The target was a DUF1508 domain-containing protein from Hyellaceae.

Target sequence: MKIKALIGIEDYSLMVCHCSGNLYHFSIMNQENILHNFEGIYPSVENAIARGKAVVNTLKHRTQNTFDHTK

Starting nanobody, numbered sequentially along the chain: QVQLVESGGGSVQPGESLRLSCQASGRVFSLINAAWYRQAPGKQRELVARIFFSGNADYGDSAWGRFTISRDNTRNTVYLQMTSLNVEDTAVYYCNGIVITDPDDPNPGNYWGRGTQVTVSS

Folding the sequences together gives this model.
């Protein structure tokens, strides 16, 4: 697998890798953990980036909407 | 193979400043995330500051307002600028980082430095 994109988005890192053929997947990491290690099948780097950014945005909203985070 | 090497520690008087450096050396494609931790004798290790790949930074309670974390991605280096030091800041300071060593086999690893001593005494 070969890294095709590595993007920092606030507290997250989005990595897009080549799978096989012309197919790509993404992973999302925070400080210590891989939060999403999708085997997703996307037809381009740009498509995988767009999908990964959408997931990051969902994770950001979940964190902002929980009342368990008091610190 | 990959090493995180801290420098810039030393002895200072209260109110003085120090700048710590942590360089990821060896086979390094990218330093993703980095953090400074510290441990005083007889105490648990605590987070001082962390910096994400984006450049966003986050600080522990003891560092807030006095310390600044920054990074230079072209040198794979992270810095901790410490100001207004006091005796409670005396500790060994450790660099921690997430490193990708090979873009053709992306297997991020977690690495720790050996630490650098900071001593604040009057």
């Amino acid at each position: 697998m070969k890294i095709k994109a590595l993007i920092g988005i606030e507290d997250y890192s989005l990595m897009v890798c080549h799978c096989s053929g012309n197919l790509y997947h993404f992973s999302i990491m925070n400080q210590e953990n891989i939060l999403h290690n999708f085997e997703g099948i996307y037809p381009s780097v740009e498509n995988a980036i767009a999908r990964g950014k959408a997931v990051v945005n969902t994770l950001k909203h979940r964190t902002q909407n929980t009342f368990d985070h008091t610190k | 193979q990959v090493q995180l090497v801290e420098s810039g520690g030393g002895s200072v008087q209260p109110g003085e400043s120090l700048r710590l450096s942590c360089q990821a050396s060896g086979r390094v494609f990218s330093l993703i995330n980095a953090a400074w931790y510290r441990q005083a004798p007889g105490k648990q290790r605590e987070l001082v500051a962390r910096i994400f790949f984006s450049g966003n930074a986050d600080y522990g309670d003891s560092a807030w307002g006095r310390f600044t974390i920054s990074r230079d991605n072209t040198r794979n280096t992270v810095y901790l600028q410490m100001t207004s030091l006091n005796v409670e800041d005396t500790a060994v300071y450790y660099c921690n980082g997430i490193v990708i060593t090979d873009p053709d086999d992306p297997n991020p690893g977690n690495y720790w430095g050996r630490g650098t001593q900071v001593t604040v005494s009057s």

All structures and binding outcomes described here were predicted by computation, and none was measured.

Phe52→Ser, in the binder's CDR2, lowered computed binding. The phenyl ring had rested against the target's Asp11 and Gln31, and with serine the complex could not be modelled reliably. The small side chain probably left too much of that surface uncovered, and the starting design remained the parent.

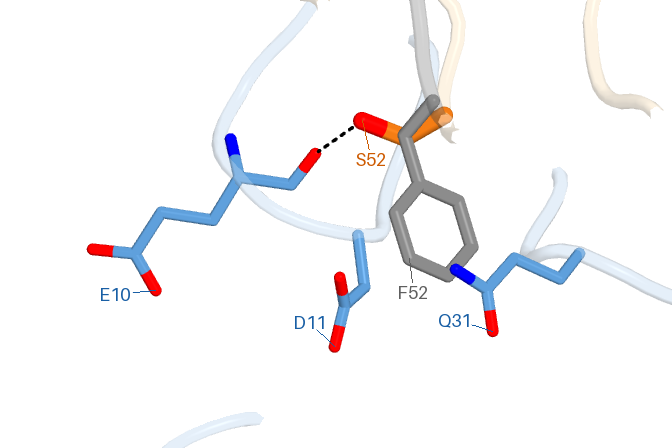
Phe52→Ser near target Glu10, Asp11 and Gln31, with the old side chain gray, the new one orange and target residues blue. In every panel, a dashed line is a polar contact in that particular model; a bond that most other predictions lack is treated as absent in the text.

Asn56→Arg, also in CDR2, strengthened the modelled interaction. Asparagine had only packed against the target's Glu10. Arginine kept that contact and added a salt bridge to Asp11, suggesting that a long, positive side chain suited this acidic loop. The candidate became the parent.

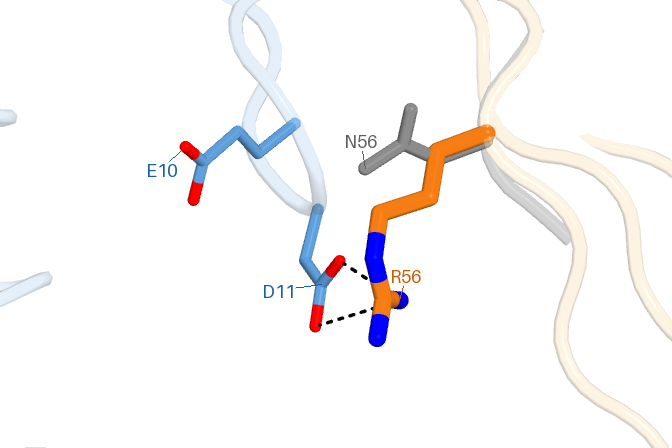
Asn56→Arg beside target Glu10 and Asp11.

With Ser54→Asp/Asp104→Gly/Pro108→Arg, computed binding went down sharply. In the parent, CDR2's Ser54 lay against the target's Gly8, Ile9 and Glu10 and hydrogen-bonded to the Glu10 backbone. In CDR3, Asp104 touched the target's Lys2 and Pro108 its Met29. The candidate had no dependable pose and was dropped. An aspartate beside Glu10 may have been repelled, but the three effects could not be separated.

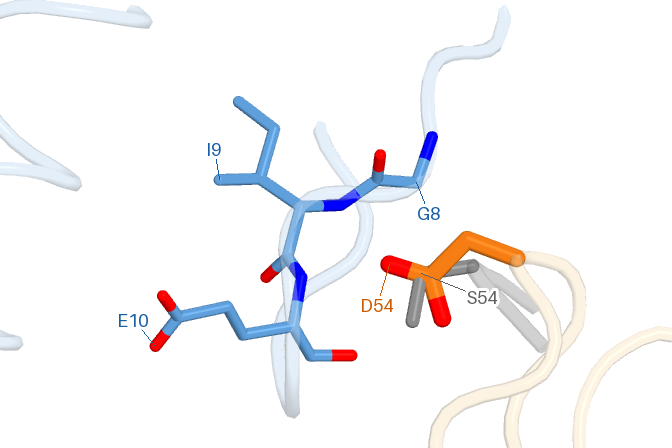
Ser54→Asp by target Gly8, Ile9 and Glu10, with the candidate superimposed on the parent's pose.

Ile98→Leu, in CDR3, left computed binding about level. Both isomers only grazed the target's Gln31, so moving the side-chain branch changed little at the interface. The parent was retained.

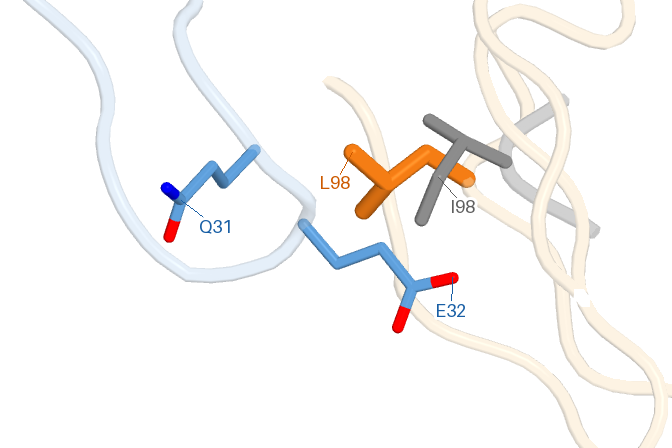
Ile98→Leu near target Gln31 and Glu32.

The predicted effect of Phe52→Asn was negative. Asparagine traded the ring's packing on the target's Asp11 and Gln31 for a hydrogen bond to the Glu10 backbone. The binder's Asn33 gained hydrogen bonds and its Arg50 gained packing, but Phe53 lost contact with the target's Ile7 and Gly8, and Ser54 with Ile9. Together with the serine result, this suggested that a small polar group could not stand in for the ring, and Phe52 stayed.

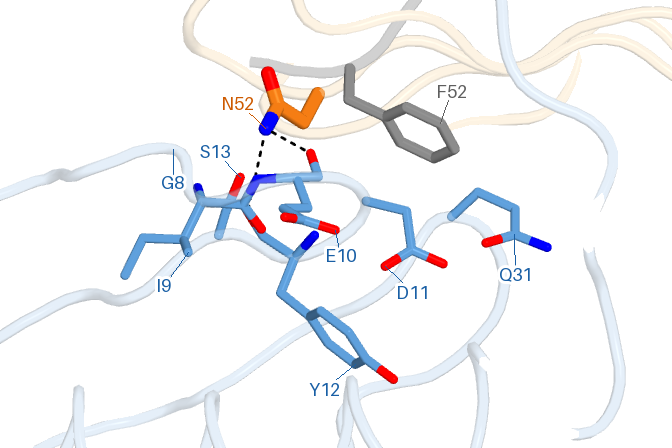
Phe52→Asn with target residues Gly8 through Ser13 and Gln31.

Phe29→Tyr/Phe53→Leu/Ile98→Leu raised computed binding. In CDR1, tyrosine lay against the target's Ile3 as phenylalanine had. In CDR2, leucine covered the same strand residues as the old ring, the target's Leu6, Ile7 and Gly8. Leu98 had no persistent contact, while the binder's Arg50 gained packing on Gln31 and its Ile32 lost packing on Leu6. These small shifts did not clearly explain the gain. Ile98→Leu had been neutral alone, which pointed toward the other two replacements without distinguishing them. All three were carried forward.

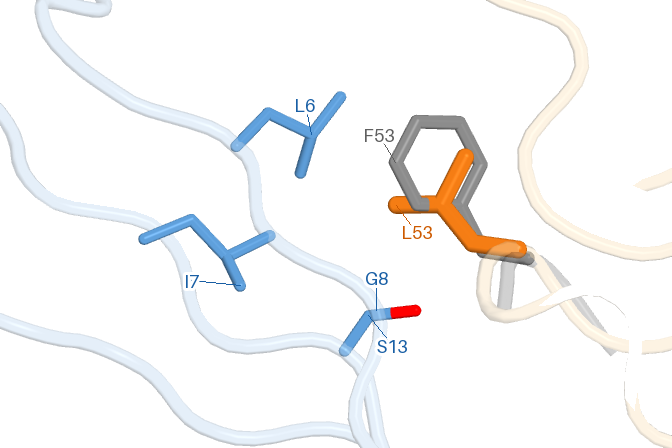
Phe53→Leu by target Leu6, Ile7, Gly8 and Ser13.

Pro103→Gly, in CDR3, scored about level with the parent in the predictions. Proline had formed a backbone-to-backbone hydrogen bond with the target's Ile3, whereas glycine made no lasting contact. The binder's Ile100 picked up the target's Leu6, and Arg56 lost its salt bridge to Asp11. The contacts did not show why these losses cost so little, and the parent was unchanged.

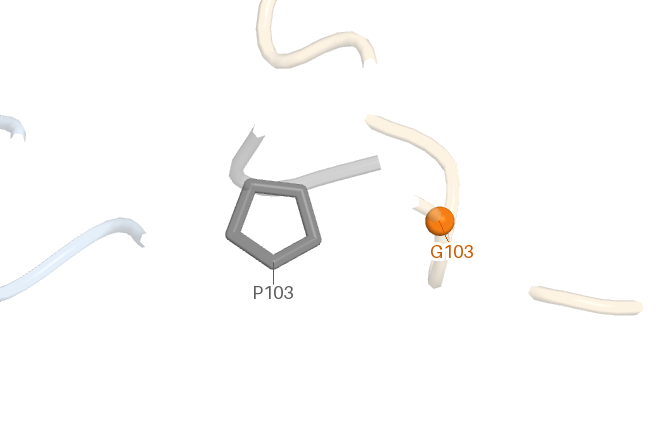
Pro103→Gly with the parent superimposed on the candidate's pose and no target residue near enough to draw.

The modelled interaction grew stronger with Ile32→Val/Asp58→Lys/Pro103→Glu. Valine, like isoleucine, only brushed the target from CDR1. In CDR2, Asp58 had made no stable contact, but lysine formed a salt bridge with the target's Asp11. Glu103 preserved the backbone bond to Ile3 and added packing and a salt bridge with Lys2. Elsewhere, the binder's Arg56 gained a salt bridge to Glu10 and contact with Thr70, and its Tyr59 made a backbone bond with His69. Matching charges at two separate sites was a plausible explanation, though no replacement was tested alone. This candidate became the parent.

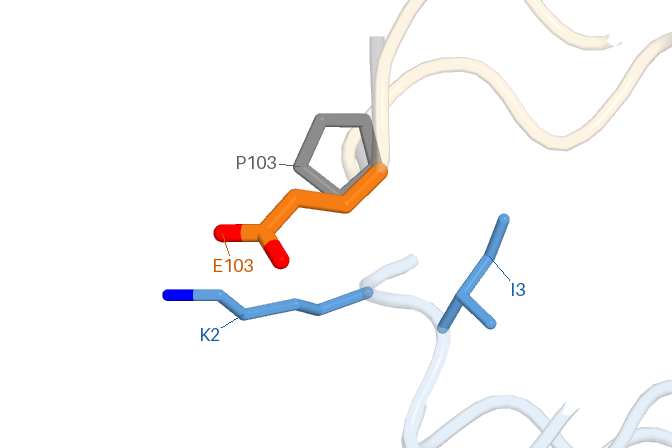
Pro103→Glu beside target Lys2 and Ile3.

Ser54→Thr brought computed binding down. Threonine kept serine's packing on the target's Gly8, Ile9 and Glu10 and its bond to the Glu10 backbone, so the contacts offered no explanation. The extra methyl group may have fitted poorly so close to the target's main chain. Serine was kept.

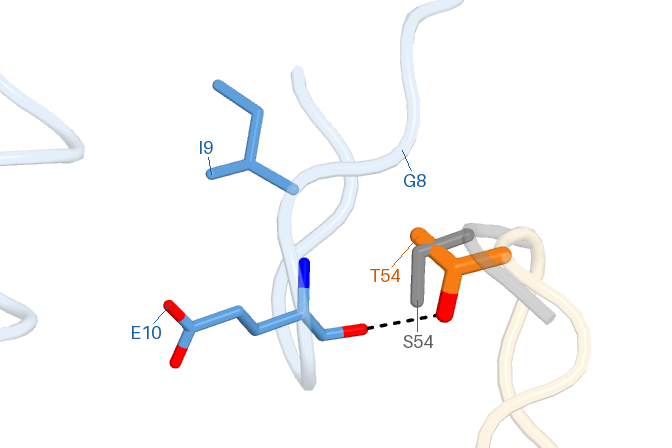
Ser54→Thr against target Gly8, Ile9 and Glu10.

Ser54→Asn/Ala57→Tyr/Glu103→Asp scored far below the parent in the predictions. Asn54 still bonded to the target's Glu10 backbone but packed only on Gly8. Tyr57 lost the backbone bond that alanine had made with the target's Lys71, while Asp103 retained both the Lys2 salt bridge and the Ile3 backbone bond. The binder's Arg56 also lost its salt bridge to Glu10, and Tyr59 its bond to His69. New contacts, including a salt bridge from the binder's Asp104 to Lys2, did not compensate. The losses clustered in CDR2, making it the likelier source of the decline, and the candidate was set aside.

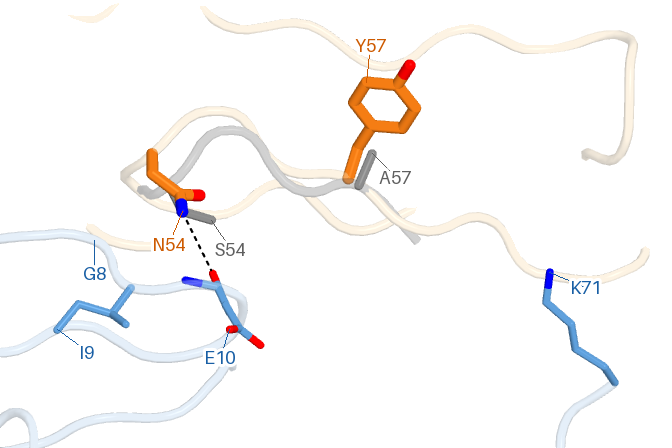
Ser54→Asn/Ala57→Tyr with target Gly8, Ile9, Glu10 and Lys71.

Tyr29→Glu/Phe52→Leu/Asp104→Ala had a strongly negative predicted effect. Residue 29 shifted from the target's Ile3 to Met1, Leu52 still reached Asp11 and Gln31, and residue 104 remained peripheral. The binder's Ile100 also lost Ile3, Glu103 lost packing on Lys2, and Ser54 lost Ile9. Reduced hydrophobic cover over Ile3 may have contributed, although the smaller side chain at 52 could also have mattered. None of the three was kept.

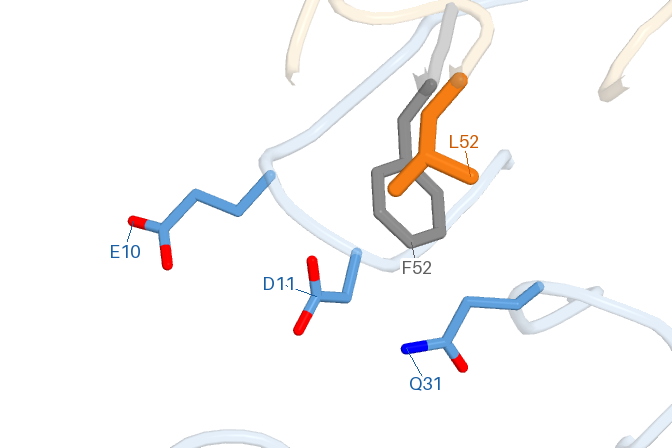
Phe52→Leu near target Glu10, Asp11 and Gln31.

Computed binding fell steeply with Ser30→Lys/Ser54→Trp/Glu103→Ile, and no reliable pose emerged. CDR1's Ser30 had only skimmed the target's Leu6, but the other two positions had made well-defined contacts. Tryptophan was probably too large for serine's place along the target's Gly8 to Glu10, and isoleucine could not form a salt bridge with Lys2. Their separate costs were unknown, and the parent stood.

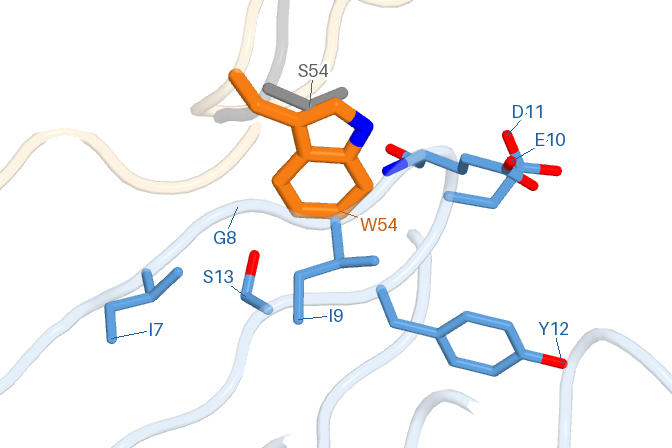
Ser54→Trp by target residues Ile7 through Ser13, with the candidate superimposed on the parent's pose.

Lys58→Glu/Glu103→Gly/Asp104→Glu weakened the modelled interaction. At 58, a salt bridge with the target's Asp11 gave way to two negative charges close together. Gly103 lost both the Lys2 salt bridge and the Ile3 backbone bond, and residue 104 stayed marginal. The binder's Arg56 lost its salt bridge to Glu10 as well. The result was consistent with the charge pairs at 58 and 103 being useful, without showing which mattered more. The candidate was not adopted.

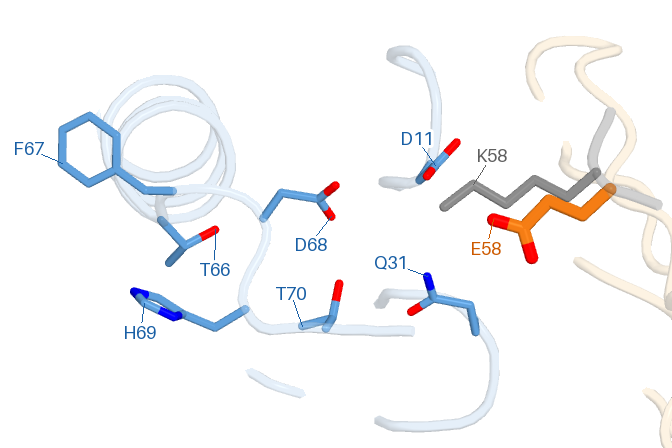
Lys58→Glu with target Asp11, Gln31 and Thr66 through Thr70.

Tyr59→Gln, in CDR2, had a positive predicted effect. Tyrosine had packed against His69 and Lys71 at the target's C-terminal end and made a backbone bond with His69, whereas glutamine held no consistent contact. The binder's Asp61 and Trp64 also let go of His69, and Arg56 of Thr70. Lost contacts did not explain an improvement, but they suggested that holding this tail was unnecessary. The candidate became the parent.

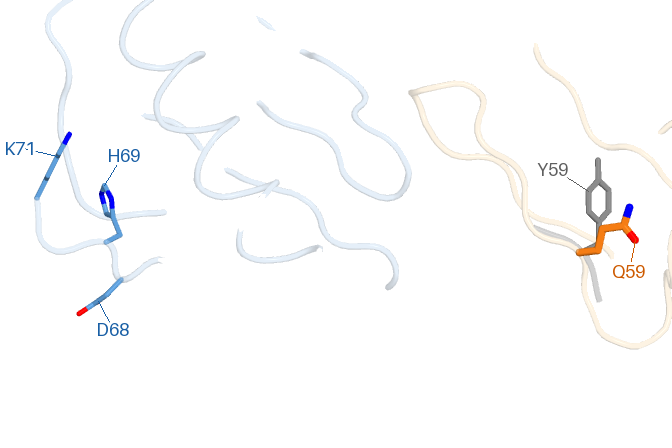
Tyr59→Gln near target Asp68, His69 and Lys71.

Phe52→Thr/Ser54→Arg/Glu103→Phe made the modelled interaction much weaker and left the pose uncertain. The candidate removed the ring from the target's Asp11 and Gln31, put a long side chain in serine's place beside Gly8, and gave up the charge partner of Lys2. Any of these could have contributed, so the result did not rule on arginine at 54 alone, but being near an acidic loop did not rescue the combination. The parent was retained.

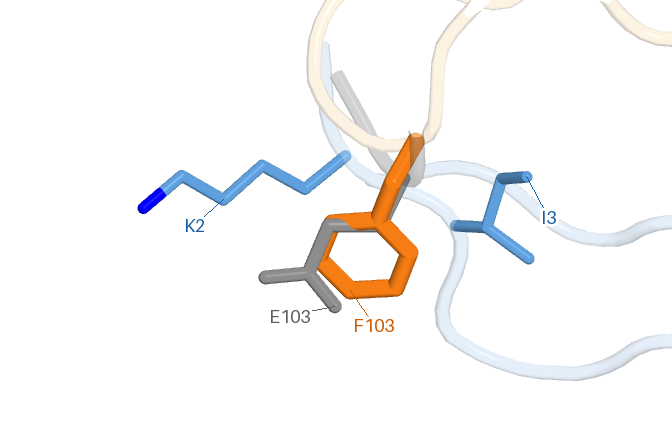
Glu103→Phe beside target Lys2 and Ile3.

With Arg50→His, in CDR2, computed binding dropped a long way. Arginine had hydrogen-bonded to the backbone of the target's Gln31, and histidine still packed on and bonded to that residue, though no longer to its backbone. The binder's Asn33 lost its hydrogen bond to the target's Asn33, and Leu98 lost packing on the target's Met29 and Asn33. Arginine's reach probably helped seat this whole patch, and it was kept.

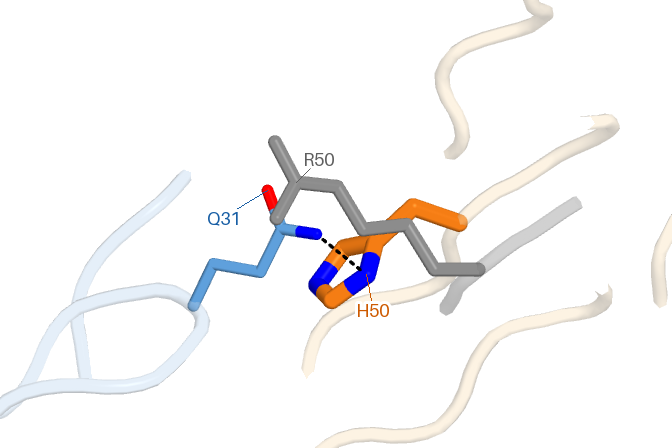
Arg50→His beside target Gln31.

The best design was the Tyr59→Gln candidate, which had a confidently modelled interface and scored far above the start in the predictions. In all, it carried Phe29→Tyr/Ile32→Val/Phe53→Leu/Asn56→Arg/Asp58→Lys/Tyr59→Gln/Ile98→Leu/Pro103→Glu.

Final sequence: QVQLVESGGGSVQPGESLRLSCQASGRVYSLVNAAWYRQAPGKQRELVARIFLSGRAKQGDSAWGRFTISRDNTRNTVYLQMTSLNVEDTAVYYCNGLVITDEDDPNPGNYWGRGTQVTVSS

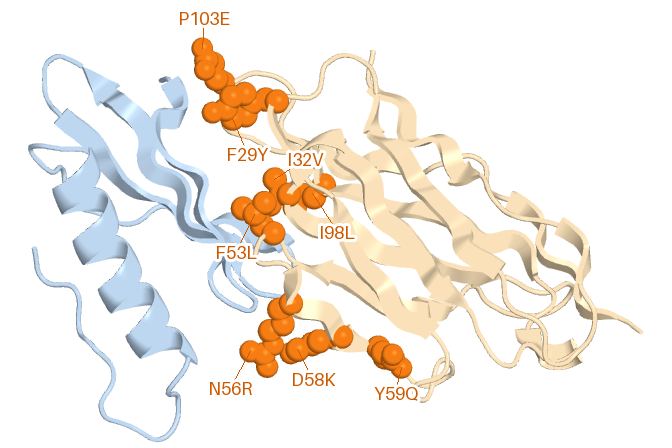
The final complex, with the target pale blue, the binder pale orange and side chains differing from the start as orange spheres.

The predictions favored a binder that matched charges at two sites: Arg56 and Lys58 facing the target's Glu10 and Asp11, and Glu103 pairing with Lys2 while bonding to the Ile3 backbone. Of these, only Arg56 was shown to help on its own. Single replacements also supported keeping the binder's Phe52 ring over Asp11 and Gln31, the small Ser54 against Gly8 to Glu10, and the long Arg50 reaching the Gln31 backbone.

Hydrophobic packing completed the favored interface. The binder's Tyr29, Ile100 and Pro106 covered the target's Ile3, with Pro106 extending to Met15 and Cys17, while Leu53 lay along Leu6 to Gly8, and Leu98 and Pro108 met Met29. Contacts with the target's C-terminal tail appeared dispensable. The predictions argued against small polar residues at 52, histidine at 50 and even slightly more bulk at 54, and, on the weaker evidence of combined replacements, against acidic residues facing Glu10 and Asp11 or loss of cover over Ile3.